User: The target is DNA replication factor Cdt1 C-terminal domain-containing protein, from Clupeocephala.

Target sequence: MTPKMERALVSMALKSAEKPADDKTSPVPNCPTPTQTPAALKGVSQTLLERIRAKEAQKLQAVMTRNPAQDERLLMMSRLSELARILRNVFVAEKKPALIMEVACNRMVASYKSALSTGEMEKHLRLLAEVASDWLTIVPIRKDFYLKLNKNTELSVIQDKLHARLKEEERL

Starting minibinder: QRRRLRRRLLRYLRRLTRRQRRRLRRRARRPGRNQQFYELFDVVVDDDGELDEETAENLADYLDENEELGEEYADELADVFN

The predicted pose of the binder on its target:
Amino acid sequence: MTPKMERALVSMALKSAEKPADDKTSPVPNCPTPTQTPAALKGVSQTLLERIRAKEAQKLQAVMTRNPAQDERLLMMSRLSELARILRNVFVAEKKPALIMEVACNRMVASYKSALSTGEMEKHLRLLAEVASDWLTIVPIRKDFYLKLNKNTELSVIQDKLHARLKEEERL
Amino acid sequence: QRRRLRRRLLRYLRRLTRRQRRRLRRRARRPGRNQQFYELFDVVVDDDGELDEETAENLADYLDENEELGEEYADELADVFN
């Protein structure tokens, strides 16, 4: 990087900045050569413009498809690690092979640090069963949904899996 | 008439010993025949082989309402006593 090149750039910038806002009537040399772009050049420019528009449309679609539902899903996923711990504790206390969804939700709402309705808790448990399907299973019997945990899996393994899945989905 | 299958299913479930229930529950880990039977069985029997009576009655009602499934479930239970 030479000082002479820096001064040339500064000199050009100063010349632009010092230009007074005057003389809007400066005569422009009239070179109305009709700009007939050869068809080959127009074809190339149109192809490039089509690529740019396609890329912008794809980018715009990605922004528009990043919707409130995905943001809500990510927020819910961020809670799943703590909810899994609470759910495991409920199962340990109950000593039953399975718990009815409504019973589990009522117990978990009382234990969770934030105010979630039982309906919101059910949504989180269904998401947890989706994300950690090898650990939490939902079995429908008549009008009831029964929750089952896989006792062969350590809670820490599930929590690590949940964190990894959240990180993965945040990259989308 | 409807209650005939329900009573039979509950009788079978209650007559299983704790050892038999634990053995059947372990079979739920194997992919294979009658997976739906083992998935439902795993809901009504705990790790110690104890039967959850309330859930068993709900399951028996469900199977009585779904006769084809209920008969398959009863056949699987009956095989344990043979």
């Amino acid at each position: 990087m030479t000082p002479k090149m820096e001064r040339a750039l500064v000199s050009m910038a100063l010349k632009s900045a010092e230009k007074p806002a005057d003389d809007k009537t400066s005569p422009v040399p009239n070179c109305p050569t009709p700009t007939q772009t050869p068809a080959a050049l127009k074809g190339v420019s149109q192809t490039l413009l089509e690529r740019i528009r396609a890329k912008e449309a794809q980018k715009l679609q990605a922004v528009m498809t990043r919707n409130p539902a995905q943001d809500e899903r990510l927020l819910m996923m961020s809670r799943l690690s703590e909810l899994a711990r609470i759910l495991r504790n409920v199962f340990v206390a109950e000593k039953k092979p399975a718990l009815i969804m409504e019973v589990a939700c009522n117990r978990m709402v009382a234990s969770y640090k934030s105010a979630l309705s039982t309906g919101e808790m059910e949504k989180h448990l269904r998401l947890l069963a989706e994300v950690a399907s090898d650990w939490l299973t939902i079995v429908p019997i008549r009008k009831d949904f029964y929750l089952k945990l896989n006792k062969n899996t350590e809670l820490s393994v599930i929590q690590d899996k949940l964190h990894a899945r959240l990180k993965e989905e945040e990259r989308l | 008439q409807r209650r005939r299958l329900r009573r039979r299913l509950l009788r079978y479930l209650r007559r299983l010993t704790r050892r038999q229930r634990r053995r059947l529950r372990r079979r739920a880990r194997r992919p294979g025949r009658n997976q739906q039977f083992y998935e439902l069985f795993d809901v009504v029997v705990d790790d110690d082989g104890e039967l959850d009576e309330e859930t068993a009655e709900n399951l028996a009602d469900y199977l009585d309402e779904n006769e084809e499934l209920g008969e398959e479930y009863a056949d699987e239970l009956a095989d344990v006593f043979n």

Model: All structures and outcomes here are computed predictions, not laboratory measurements.

User: What does mutating the binder's Tyr62 to Met, in helix 4, do?

Model: It is predicted to be strongly deleterious. Tyr62 lies against the target's Ile141 and Arg142, and with Met the binder has no reliable placement. A broad aromatic ring probably covers those side chains better than a slender, flexible one. The starting design remains the reference, the best so far.

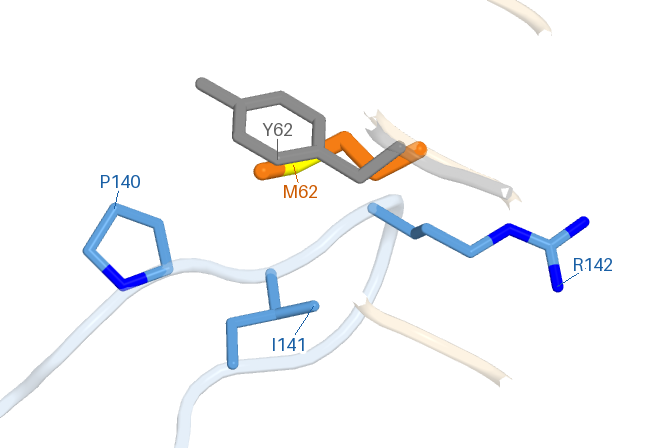
Binder Tyr62 to Met, with the old side chain gray, the new one orange, and target Pro140, Ile141 and Arg142 blue. In every panel, a dashed line is a polar contact in that particular model; the description keeps to bonds found in a majority of the models.

User: And Glu65 to Met, in the same helix?

Model: This candidate comes out far behind in the prediction. Glu65 forms a salt bridge with the target's Arg142, which uncharged Met cannot replace. That loss may be why no dependable complex emerges.

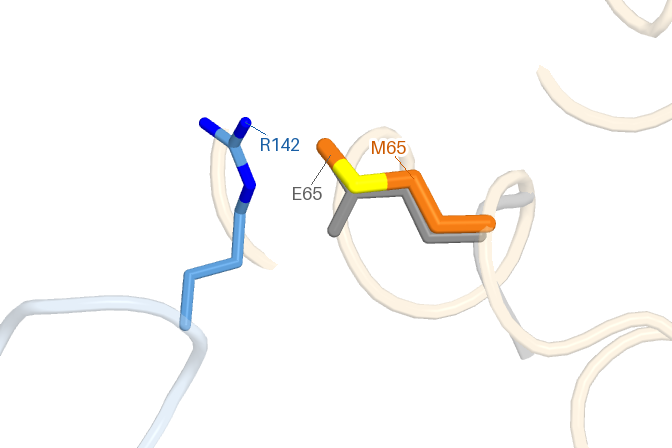
Glu65 to Met, overlaid on the reference pose beside target Arg142.

User: What about Leu9 to Val, in helix 1?

Model: It outperforms in silico and becomes the reference. Neither Leu nor the smaller Val keeps contact with the target, and elsewhere the binder's Asp47 loosens from target Lys151. The contacts do not explain the gain.

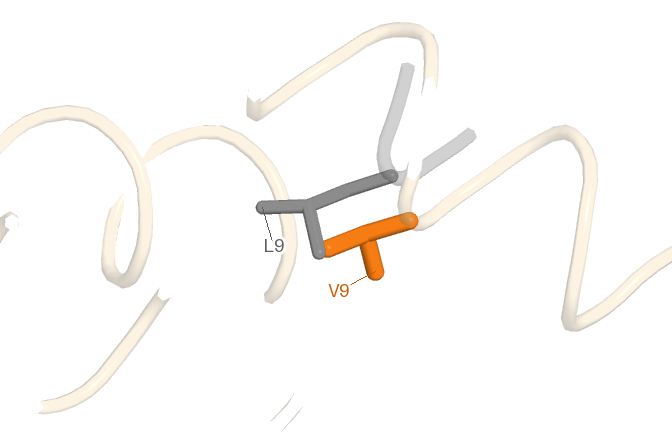
Leu9 to Val, with no target residue near enough to show.

User: How does Asp47 to Glu fare, in the loop after helix 3?

Model: The mutation is predicted to be neutral and is not kept. Asp47 only grazes the target's Lys151, whereas Glu, with the same charge and an extra methylene, rests against it. The closer contact brings no evident advantage.

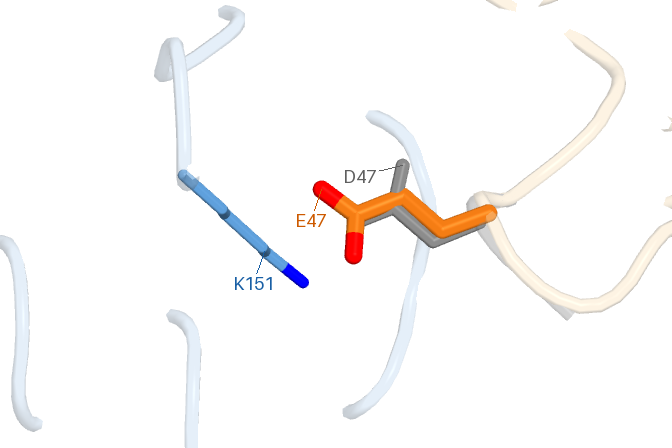
Asp47 to Glu beside target Lys151.

User: What happens with Leu59 to Phe, in helix 4?

Model: It underperforms by a wide margin in silico. Leu59 makes only glancing contact with target Ile141 in the reference, and with Phe the binding arrangement becomes uncertain. The larger, rigid ring may not fit, either at the interface or within the binder.

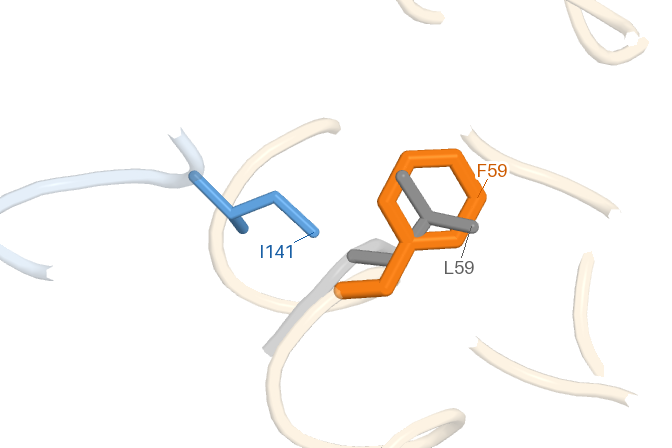
Leu59 to Phe near target Ile141.

User: And Glu65 to Asp?

Model: It comes out behind in the prediction, so Glu stays. Glu65 both leans on the target's Arg142 and pairs with its charge, while Asp scarcely reaches it. The binder's Asp47 regains contact with target Lys151, but that does not compensate. Together with the Met result, this suggests that position 65 needs length as well as negative charge.

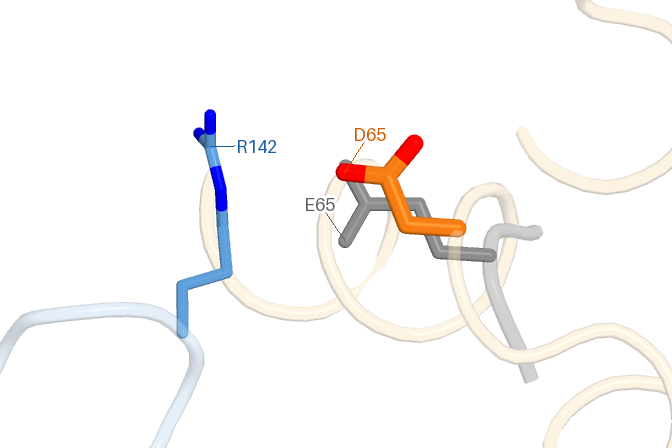
Glu65 to Asp beside target Arg142.

User: What about Asp42 to Ala in helix 3, together with Tyr73 to Phe in helix 5?

Model: The pair is predicted to be beneficial, and both mutations join Val9 in the reference. Asp42 has a salt bridge to target Lys148 in the starting design, but by this stage only packs against it, as Ala also does. The charge may therefore be dispensable. Position 73 has no lasting target contact with either ring. Since the mutations come together, neither can take the credit alone.

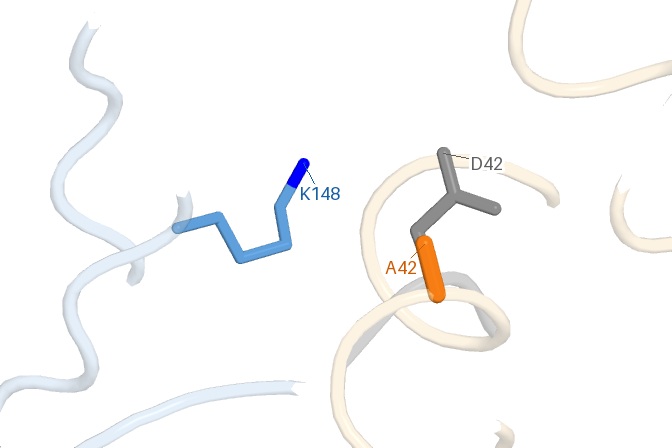
Asp42 to Ala beside target Lys148.

User: How does Asn58 to Asp, in helix 4, compare?

Model: It falls far behind in the prediction. Asn58 hydrogen-bonds to the target's Arg142, Asp144 and Tyr146, and the Asp candidate cannot be placed with confidence. An amide both donates and accepts hydrogen bonds, whereas a carboxylate only accepts. Asp probably disrupts this network and may also repel Asp144.

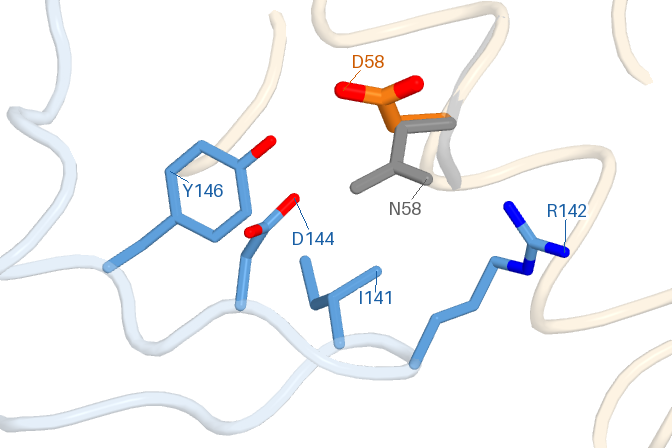
Asn58 to Asp, overlaid on the reference pose among target Ile141, Arg142, Asp144 and Tyr146.

User: Suppose Asp52 goes to Pro in the loop, and Asp61 to Arg in helix 4?

Model: That combination is predicted to be highly deleterious. In the reference, Asp52 sits against target Pro97, and Asp61 contacts target Arg142 and forms a salt bridge with it. The candidate yields no trustworthy complex. Arg61 would face a like charge, and Pro could distort the loop, but their effects cannot be separated.

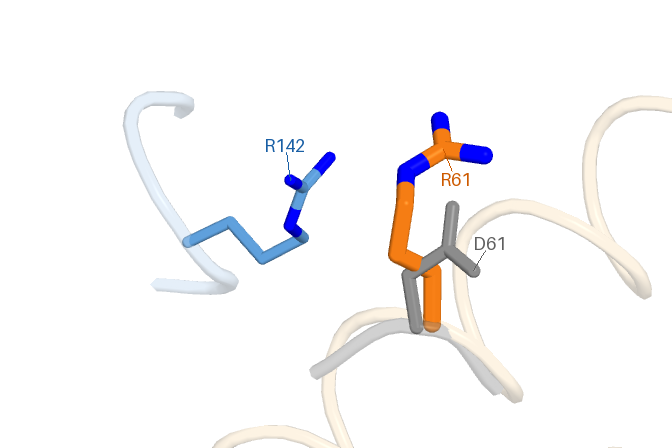
Asp61 to Arg, overlaid on the reference pose near target Arg142.

User: What of Arg29 to Tyr in helix 2, with Ala42 to Leu?

Model: The candidate comes out about level in the prediction, and the reference stands. Arg29 rests on target Asn152, while Tyr only brushes it and nearby Asn150. Leu42 keeps the contact that Ala makes with target Lys148. Both positions may tolerate some variation, though opposing effects could be cancelling.

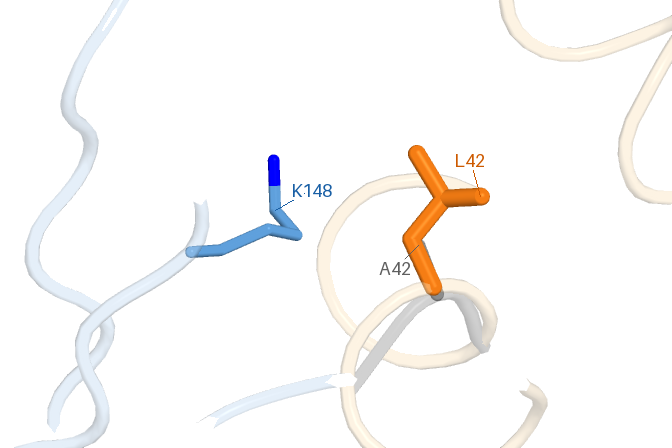
Ala42 to Leu beside target Lys148.

User: What does Glu65 to Asp do now that Ala42 and Phe73 are present?

Model: It underperforms in silico again, this time heavily. The packing and salt bridge with target Arg142 disappear, leaving Asp65 without a stable partner on the target, and the binder's Leu40 also loses contact with target Ile141. Insufficient reach is again a plausible cause.

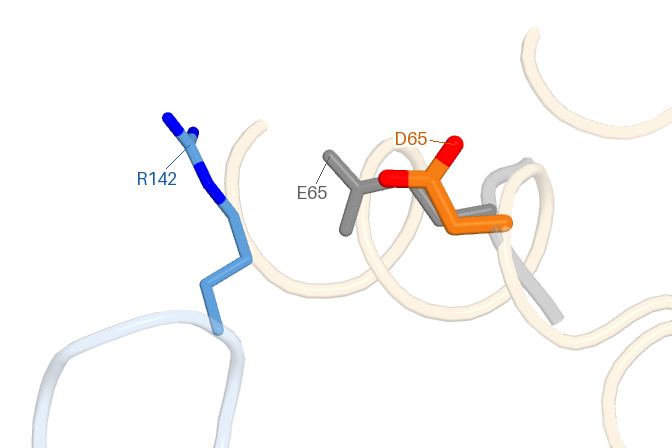
Glu65 to Asp near target Arg142.

User: And Glu50 to Ser, in the loop?

Model: This one comes out ahead in the prediction and is carried forward as the reference. Neither residue engages the target steadily, but the binder's Arg29 gains a hydrogen bond to target Asn152, and its Asp46 gains a salt bridge to target Lys151. A small, uncharged side chain may help indirectly by letting this acidic loop settle differently.

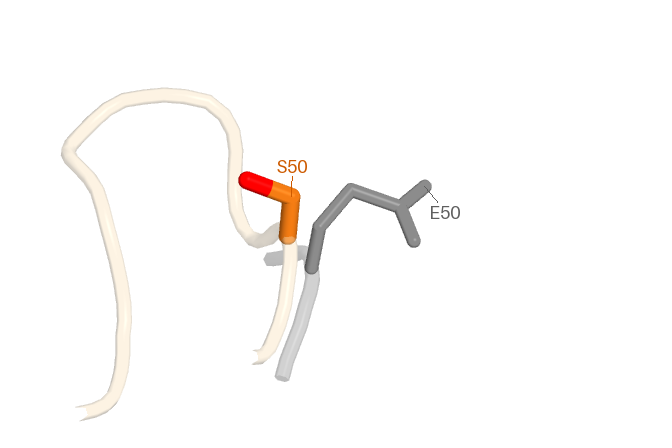
Glu50 to Ser, with no target residue close enough to draw.

User: How about Asp46 to Gln in the loop, plus Thr55 to Met in helix 4?

Model: Together they are predicted to be strongly deleterious. Asp46 touches the target's Pro97 and pairs with its Lys151, while Thr55 sits against its Tyr146. With both mutated, no convincing binding mode remains. Gln removes the charge and Met may crowd the target's ring, so either or both could be responsible.

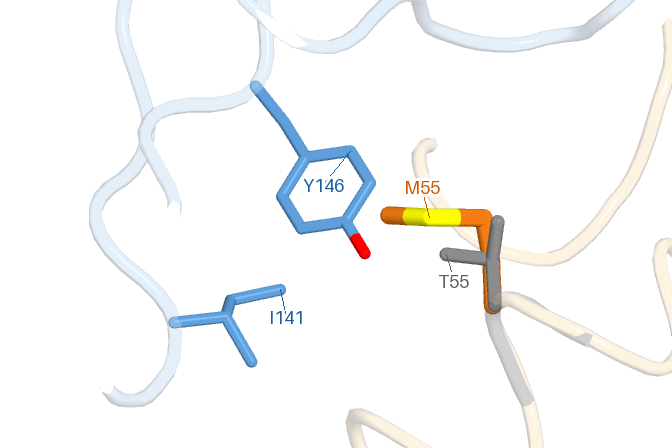
Thr55 to Met, overlaid on the reference pose near target Ile141 and Tyr146.

User: What follows from Leu40 to Ala, in helix 3?

Model: The candidate greatly underperforms in silico. Leu40 makes a hydrophobic contact with target Ile141, and with Ala the binder's position is unresolved. A lone methyl group is probably too small to fill that space.

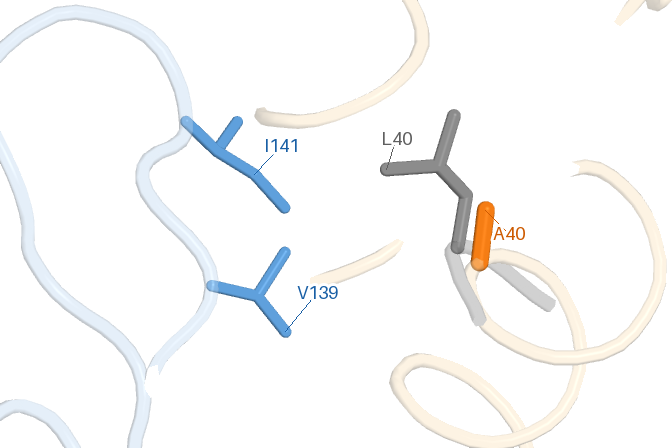
Leu40 to Ala, overlaid on the reference pose near target Val139 and Ile141.

User: And Ala42 to His, with Asp61 to Pro?

Model: The pair comes out far behind in the prediction. Where Ala42 sits against target Lys148, His only skims that residue and target Pro97. Pro61 gives up the salt bridge to target Arg142 and hardly meets it. The binder shifts, losing the hydrogen bond from Arg29 to target Asn152 and the contacts of Glu39 and Val43 with target Val139. Proline may also disturb helix 4, though its share of the loss is not isolated.

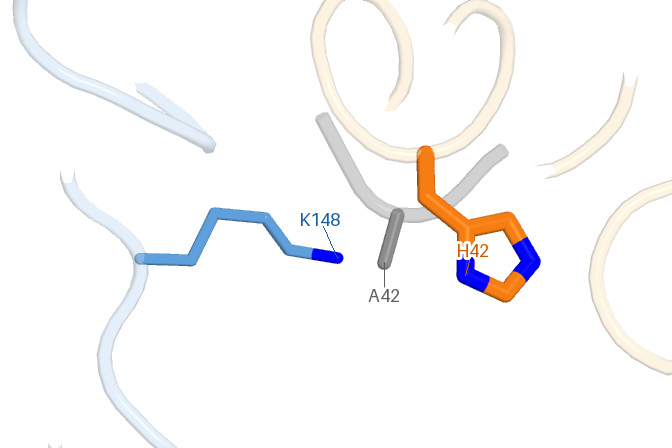
Ala42 to His beside target Lys148.

User: Which design is best overall?

Model: The one carrying Leu9 to Val, Asp42 to Ala, Glu50 to Ser and Tyr73 to Phe. It far outperforms the start in silico, and its interface is predicted with confidence.

Final sequence: QRRRLRRRVLRYLRRLTRRQRRRLRRRARRPGRNQQFYELFAVVVDDDGSLDEETAENLADYLDENEELGEEFADELADVFN

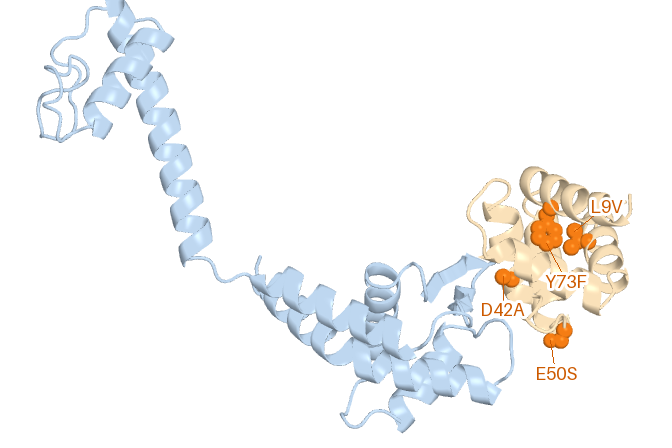
The final complex, with the target pale blue, the binder pale orange, and side chains that differ from the start as orange spheres.

User: What does this target want from a binder?

Model: The predictions favor helices 3 and 4 lying over the target's stretch from Val139 to Lys148. Single mutations give the clearest preferences: a sizeable hydrophobic Leu40 against target Ile141, an aromatic Tyr62 over target Ile141 and Arg142, the amide of Asn58 among target Arg142, Asp144 and Tyr146, and a long, acidic Glu65 reaching target Arg142.

The modelled interface also uses acidic Asp61 and Asp46 opposite target Arg142 and Lys151 respectively, compact Thr55 on target Tyr146, and Asp52 on target Pro97, though these are only mutated in pairs. The binder's Val43, never varied, occupies a largely hydrophobic patch of target Ala98, Val139, Ile141 and Tyr146. At binder position 42, nonpolar Ala or Leu appears acceptable.

The predictions disfavor shortening binder positions 40 or 65, putting Met at 62 or 65, making 58 acidic, or placing Phe at 59, and less certainly Arg or Pro at 61. They favor preserving the central contacts while adjusting positions outside them, as with Val9 and Ser50.